# Side-chain swaps in a minibinder against a DUF2007 domain-containing protein

The surface that this binder covered on its target, a DUF2007 domain-containing protein, was mostly beta strand, with a few loop residues alongside. It mixed hydrophobic side chains with threonines, an asparagine and several positive charges. The 63-residue minibinder lay against it using two helices and the loop between them.

Target sequence: MDELHDDHLLELCSGKAAWQVIPTGLESCDLDEVSARIEAAGWNCTMRNRLCHTFSGEADLTLFPSGKLLVKSKDVELARWVARRHLDEWLAQAE

Starting binder sequence: SPLLFKDLSPEVQGILIEIARAVKGVEELERLFAQVLRNQVGDVSEESVKNLVRAAREIVRNQ

The predicted pose of the binder on its target:
């Protein structure tokens, strides 16, 4: 059984290939700063507004000011990898 | 034909709910919803945008 469920990665709807990455501590983030790191990692920003930025690439992503990231991918291992990079690298929080 | 909130994909529903939690102004919500829907779904009528904003606000209000 592989639900991809842990404290930080939740399947939004079973069988729909969509995942929610939830940062611990529920902090706000600077969309432009985090998006720049996502773009540096190879994604292309497809839409921006003050409430979310969206990206296309190996998976489709959506970033929110809370630091939450939605990941659309049928590849479970990719979704887990993206979640880990987001939490460890892209959010890059001081302290 | 009208687009219902329940007919949207889970990721689009999630985006719209996050926006509806953060924004109080209906006019701004309609504009943001239209932008997201155009990016994620395609052509969506103004009537559908208004209906989706109303639906999302009801969902957020009941949480």
């Amino acid at each position: 059984m592989d639900e991809l469920h842990d404290d930080h990665l939740l399947e939004l709807c079973s069988g729909k290939a969509a995942w929610q990455v939830i940062p611990t501590g529920l902090e706000s983030c600077d969309l432009d700063e985090v998006s720049a790191r996502i773009e540096a990692a190879g994604w292309n920003c497809t839409m921006r507004n003050r409430l979310c930025h969206t990206f296309s690439g190996e998976a489709d992503l959506t970033l929110f000011p809370s630091g939450k990231l939605l990941v659309k991918s049928k590849d479970v291992e990719l979704a887990r990898w993206v979640a880990r990079r987001h939490l460890d690298e892209w959010l890059a929080q001081a302290e | 034909s009208p687009l219902l909130f329940k007919d949207l994909s889970p990721e689009v529903q999630g985006i719209l709910i996050e926006i509806a939690r953060a924004v109080k102004g209906v006019e701004e919500l309609e504009r943001l919803f239209a932008q997201v829907l155009r990016n994620q779904v395609g052509d969506v009528s103004e009537e559908s945008v208004k209906n989706l904003v109303r639906a999302a606000r009801e969902i957020v209000r009941n949480q």

All structures and effects on binding here were computed by a structure prediction model, so take them as plausible guesses and not as measurements. Each trial made one swap in the running best, which at first was the starting binder.

## Trial 1: Q35E

Gln35, on the binder's second helix, rested against the target's Met47 and Asn49, and hydrogen-bonded to Asn49 and the backbone of Arg48. The calculations indicated that Q35E disfavored complex formation.

The variant could not be placed on the target with confidence. Glutamate has nearly the shape of glutamine, but its charged side chain cannot donate a hydrogen bond, so I suspect the missing amide NH2 mattered.

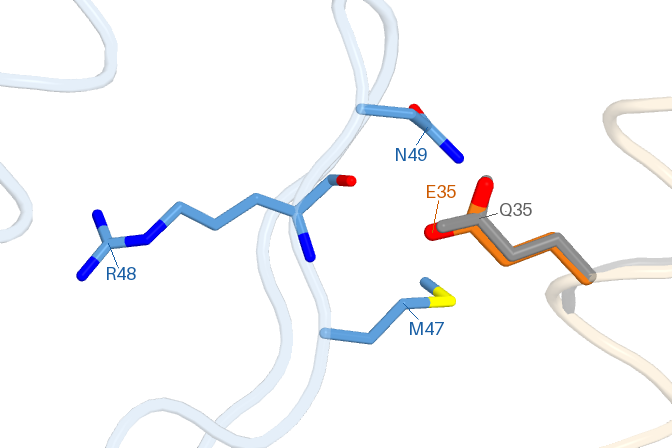
Q35E beside target Met47, Arg48 and Asn49, with the old side chain in gray, the new one in orange and target residues in blue. These views use one predicted model apiece and draw its polar contacts as dashes; the text follows the consensus of the predictions, so the two can differ.

## Trial 2: V23L

Val23 sat in the loop between the binder's interface helices, against the target's Leu51. The way I read the prediction, V23L was a large loss for binding.

No reliable bound arrangement emerged. Leucine is also hydrophobic but reaches farther than valine, and there may have been no room for the extra length.

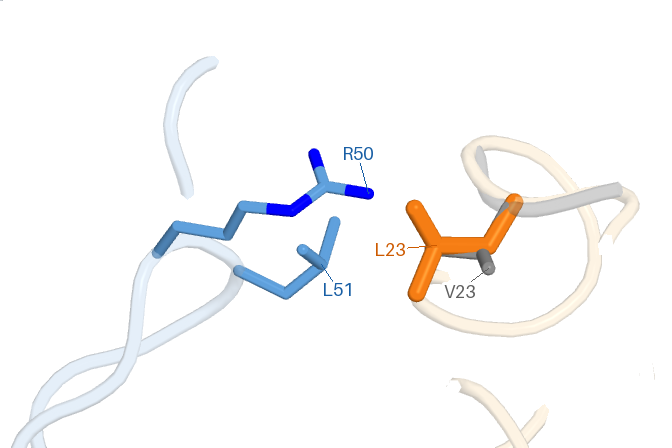
V23L, overlaid on the earlier pose, near target Arg50 and Leu51.

## Trial 3: Q35Y

This swap put an aromatic ring in place of the binder's Gln35, the hydrogen-bond partner of target Arg48 and Asn49. In the Q35Y variant, the binder's predicted hold on the target was far weaker.

The model left the tyrosine's contacts uncertain. A bulky, rigid ring probably could not reproduce the amide's hydrogen-bond geometry against the strand.

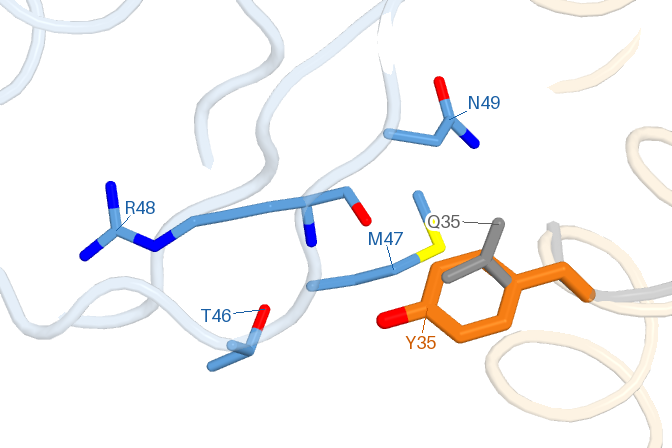
Q35Y, overlaid on the earlier pose, with target Thr46, Met47, Arg48 and Asn49.

## Trial 4: S9E

Ser9, in the loop just before the binder's first helix, had no consistent contact with the target. S9E was expected to raise affinity greatly, and the variant became the running best.

Glu9 only grazed the target's Lys72, which hardly explained so large a change. Opposite charges attract without tight packing, though, and an acidic residue near a helix's N-terminus can stabilize it. Either effect may have contributed.

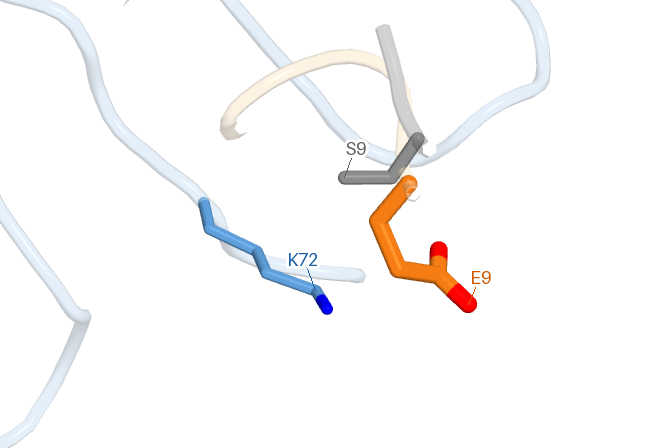
S9E next to target Lys72.

## Trial 5: E28P

Glu28, on the binder's second helix, formed a salt bridge with the target's Arg50. The E28P variant was predicted to bind far less tightly than the running best.

It gave no trustworthy complex. Proline has neither a negative charge nor a backbone NH, so it likely cost the salt bridge and may also have disturbed the helix.

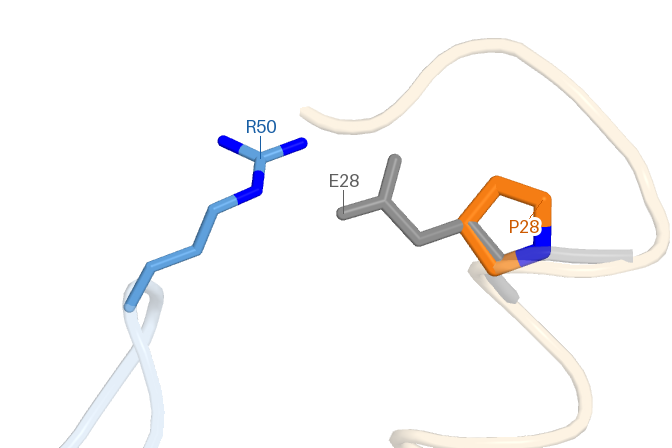
E28P, overlaid on the earlier pose, with target Arg50.

## Trial 6: V23W

Here tryptophan replaced the binder's Val23, the loop residue leaning on target Leu51. According to the prediction, V23W bound much worse than the running best.

The model could not settle on a placement. As with leucine, a bigger side chain seemed to crowd the place where the binder and target loops met.

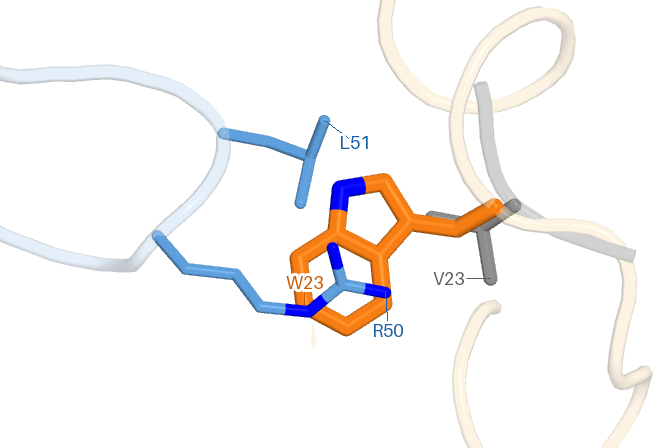
V23W, overlaid on the earlier pose, beside target Arg50 and Leu51.

## Trial 7: A22L

Ala22, at the end of the binder's first helix, just brushed the target's Leu51. The calculations indicated that A22L strongly disfavored complex formation.

Leu22 did pack against Leu51, so the contacts alone did not explain the loss. Perhaps fitting in the larger side chain compromised the way the rest of the helix sat.

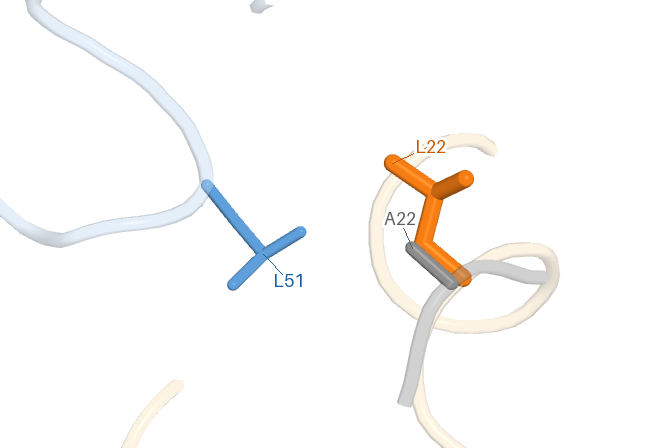
A22L next to target Leu51.

## Trial 8: A22K

The same binder alanine, with its light touch on target Leu51, was next changed to lysine. As I read the model, A22K was a heavy loss for binding.

There was no dependable structure to inspect. Size was the simplest explanation covering both leucine and lysine, and a positive charge near the target's Arg50 may have added to the cost.

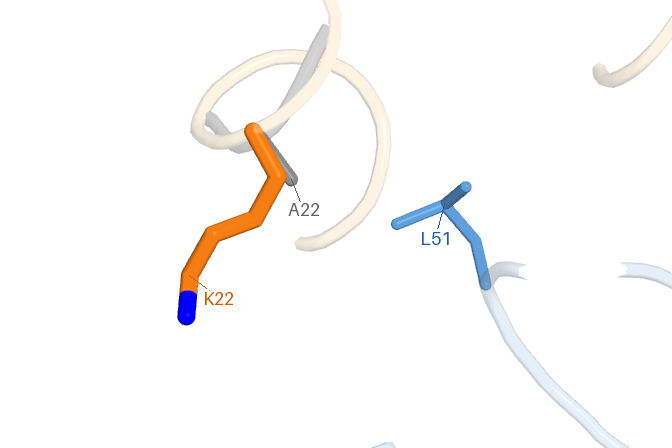
A22K, overlaid on the earlier pose, with target Leu51.

## Trial 9: R21W

Arg21, on the binder's first helix, lay close to another positive charge, the target's Lys68. In the R21W variant, the binder's computed hold on the target was much weaker.

The bound geometry was uncertain, and the old contacts offered no explanation, since the swap removed an apparent repulsion. Arginine may have supported the binder's own helix, or tryptophan may simply not have fitted.

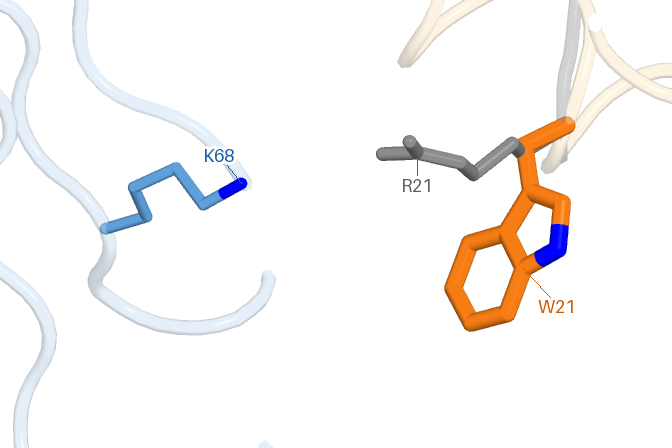
R21W, overlaid on the earlier pose, near target Lys68.

## Trial 10: Q35S

Serine offered a short polar side chain where the binder's Gln35 reached target Met47, Arg48 and Asn49. Q35S was expected to lower affinity sharply.

No convincing complex resulted, and serine was probably too short to bridge the gap. Taken with glutamate and tyrosine, this suggested that the site needed both glutamine's length and its amide.

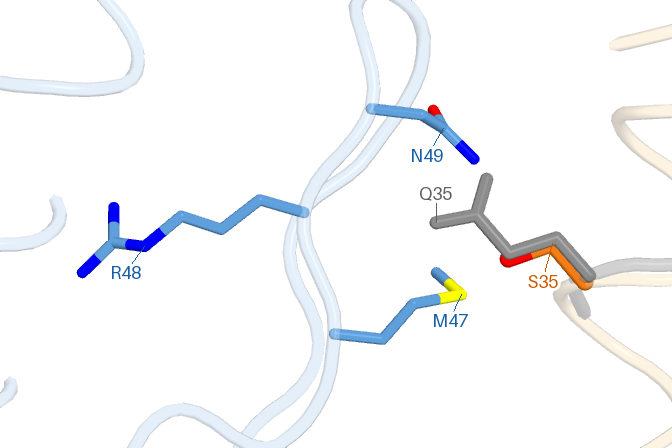
Q35S, overlaid on the earlier pose, with target Met47, Arg48 and Asn49.

## Trial 11: Q40Y

Gln40, on the binder's second helix, made only glancing contact with the target's Thr54. By the model's estimate, the Q40Y variant bound far less tightly than the running best.

Its position on the target was unresolved. Losing so faint a contact seemed insufficient as a cause, so my guess is that the ring crowded the neighboring target strands.

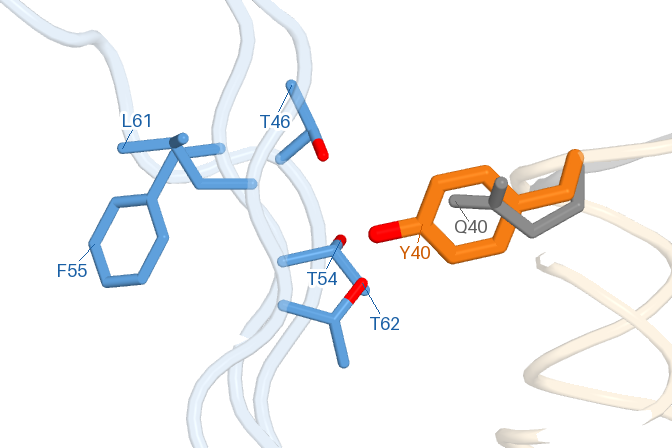
Q40Y, overlaid on the earlier pose, among target Thr46, Thr54, Phe55, Leu61 and Thr62.

## Trial 12: N39F

Asn39, also on the binder's second helix, lay against target Met47 and hydrogen-bonded to Thr54 and the backbone of Thr46. According to the prediction, N39F bound far worse than the running best.

Phe39 kept the Met47 contact but made neither hydrogen bond, and the binder's Val36 lost its own contact with Met47. Hydrophobic bulk apparently could not replace a well-placed amide.

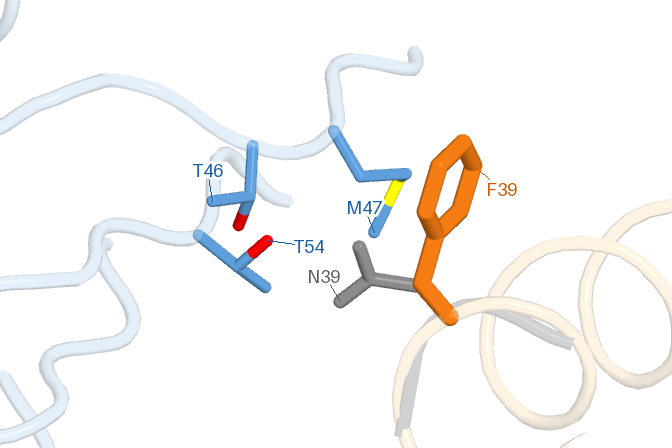
N39F with target Thr46, Met47 and Thr54.

## Trial 13: V23A

This swap trimmed the binder's Val23, which touched target Leu51, to a single methyl group. The calculations indicated that V23A favored complex formation, and it joined S9E in the running best.

Ala23 only skimmed target Arg50 and Leu51, but the binder's Ala22 now packed against Leu51 and made a backbone hydrogen bond to Arg50. The smaller residue probably let the loop settle closer, consistent with the predicted losses for leucine and tryptophan.

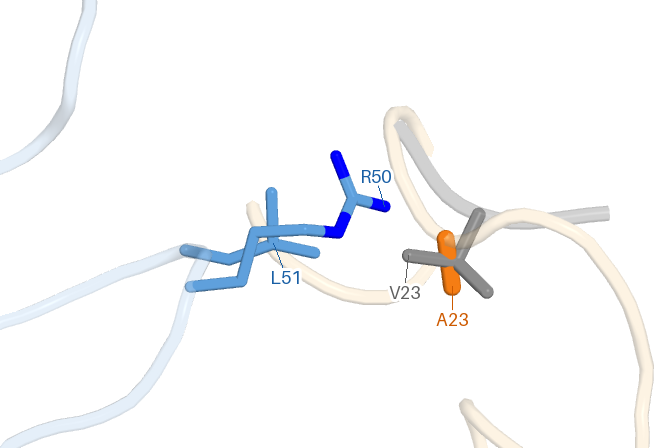
V23A beside target Arg50 and Leu51.

## Trial 14: E11Y

Glu11, early in the binder's first helix, lay along the target's Lys72 and formed a salt bridge with it. The way I see the prediction, E11Y was a gain for binding. It was carried forward with S9E and V23A.

Tyr11 contacted target Asp60, Leu61, Leu70, Val71 and Lys72, and hydrogen-bonded to the Thr62 side chain and the backbones of Leu61 and Thr62. A ring lying across the strands with its hydroxyl anchored likely outweighed two losses: the salt bridge, and the hydrogen bond between binder Ala22 and target Arg50.

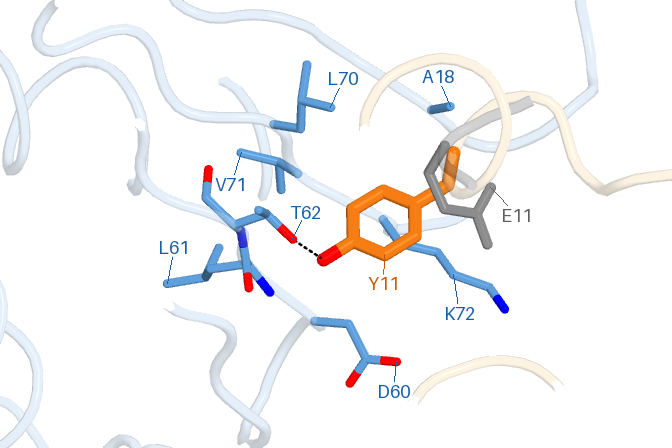
E11Y among target Asp60, Leu61, Thr62, Leu70, Val71 and Lys72.

## Trial 15: E18L

Glu18, on the binder's first helix, touched target Phe64 and Lys68 and formed a salt bridge with the lysine. In the E18L variant, the binder's modelled hold was about unchanged, and the swap was not kept.

Leu18 contacted target Phe64 and Leu70. The binder's Ile15 also reached Leu70, while its Lys24 lost contact with target Arg50. New hydrophobic packing may have roughly repaid the lost charge pair.

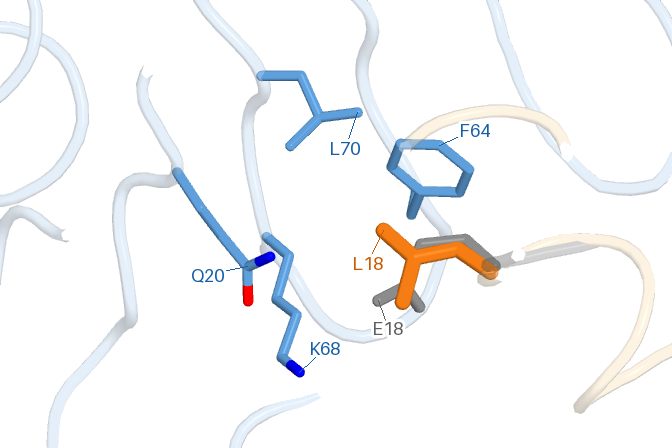
E18L with target Gln20, Phe64, Lys68 and Leu70.

## Trial 16: E18P

Proline then replaced the same helical Glu18, the binder's partner for target Phe64 and Lys68. E18P was expected to leave affinity roughly intact, so the running best kept its glutamate.

Pro18 still touched Phe64, and binder Ala22 regained its hydrogen bond to target Arg50. The binder's Ile15 came off Phe64, and its Arg21 no longer sat near Lys68. These shifts may have cancelled out. All three residues tried here contacted Phe64, which perhaps mattered more than the salt bridge.

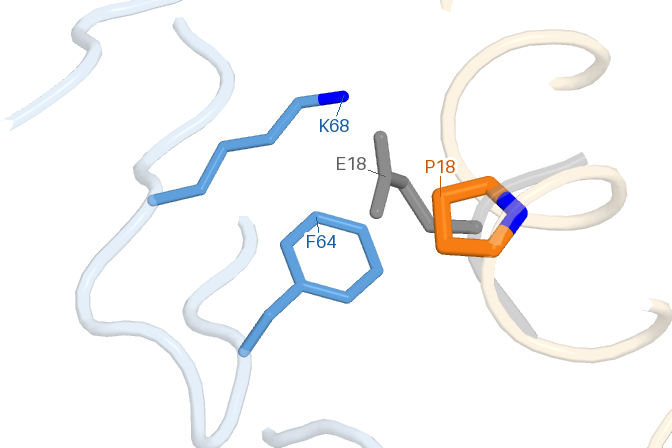
E18P beside target Phe64 and Lys68.

## What this target wants from a binder

The best design overall carried S9E, V23A and E11Y. It was predicted to bind far better than the start, with a confidently modelled interface in which binder Glu9 formed a salt bridge with target Lys72.

Final binder sequence: SPLLFKDLEPYVQGILIEIARAAKGVEELERLFAQVLRNQVGDVSEESVKNLVRAAREIVRNQ

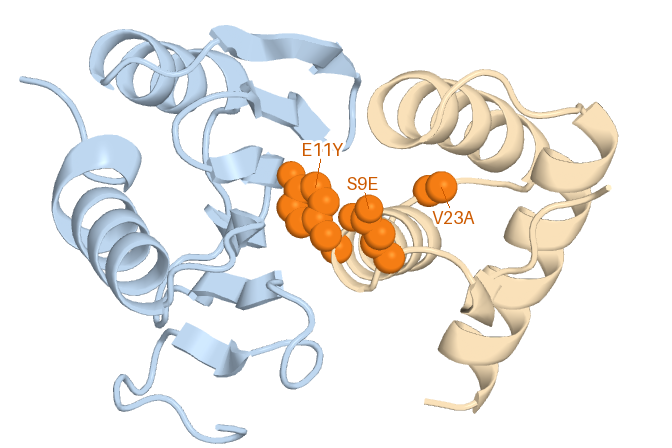
The final complex, with the target in pale blue, the binder in pale orange and the S9E, E11Y and V23A side chains as orange spheres.

Against the target's strands, the predictions favored side chains that both packed and hydrogen-bonded: binder Tyr11 by target Leu61 and Thr62, and the amides of binder Gln35 and Asn39 around target Met47. They also favored acidic residues at binder positions 9 and 28, facing target Lys72 and Arg50. The binder's Pro10, Ile15, Ile19, Leu32 and Val36 supplied hydrophobic contacts but were never varied, while position 18 accepted glutamate, leucine or proline against target Phe64.

Near the target's Arg50 and Leu51, the predictions favored small side chains, with alanine at binder positions 22 and 23. They argued against adding bulk there, replacing either anchoring amide, putting proline at binder position 28, or placing large aromatic rings at positions 21 and 40.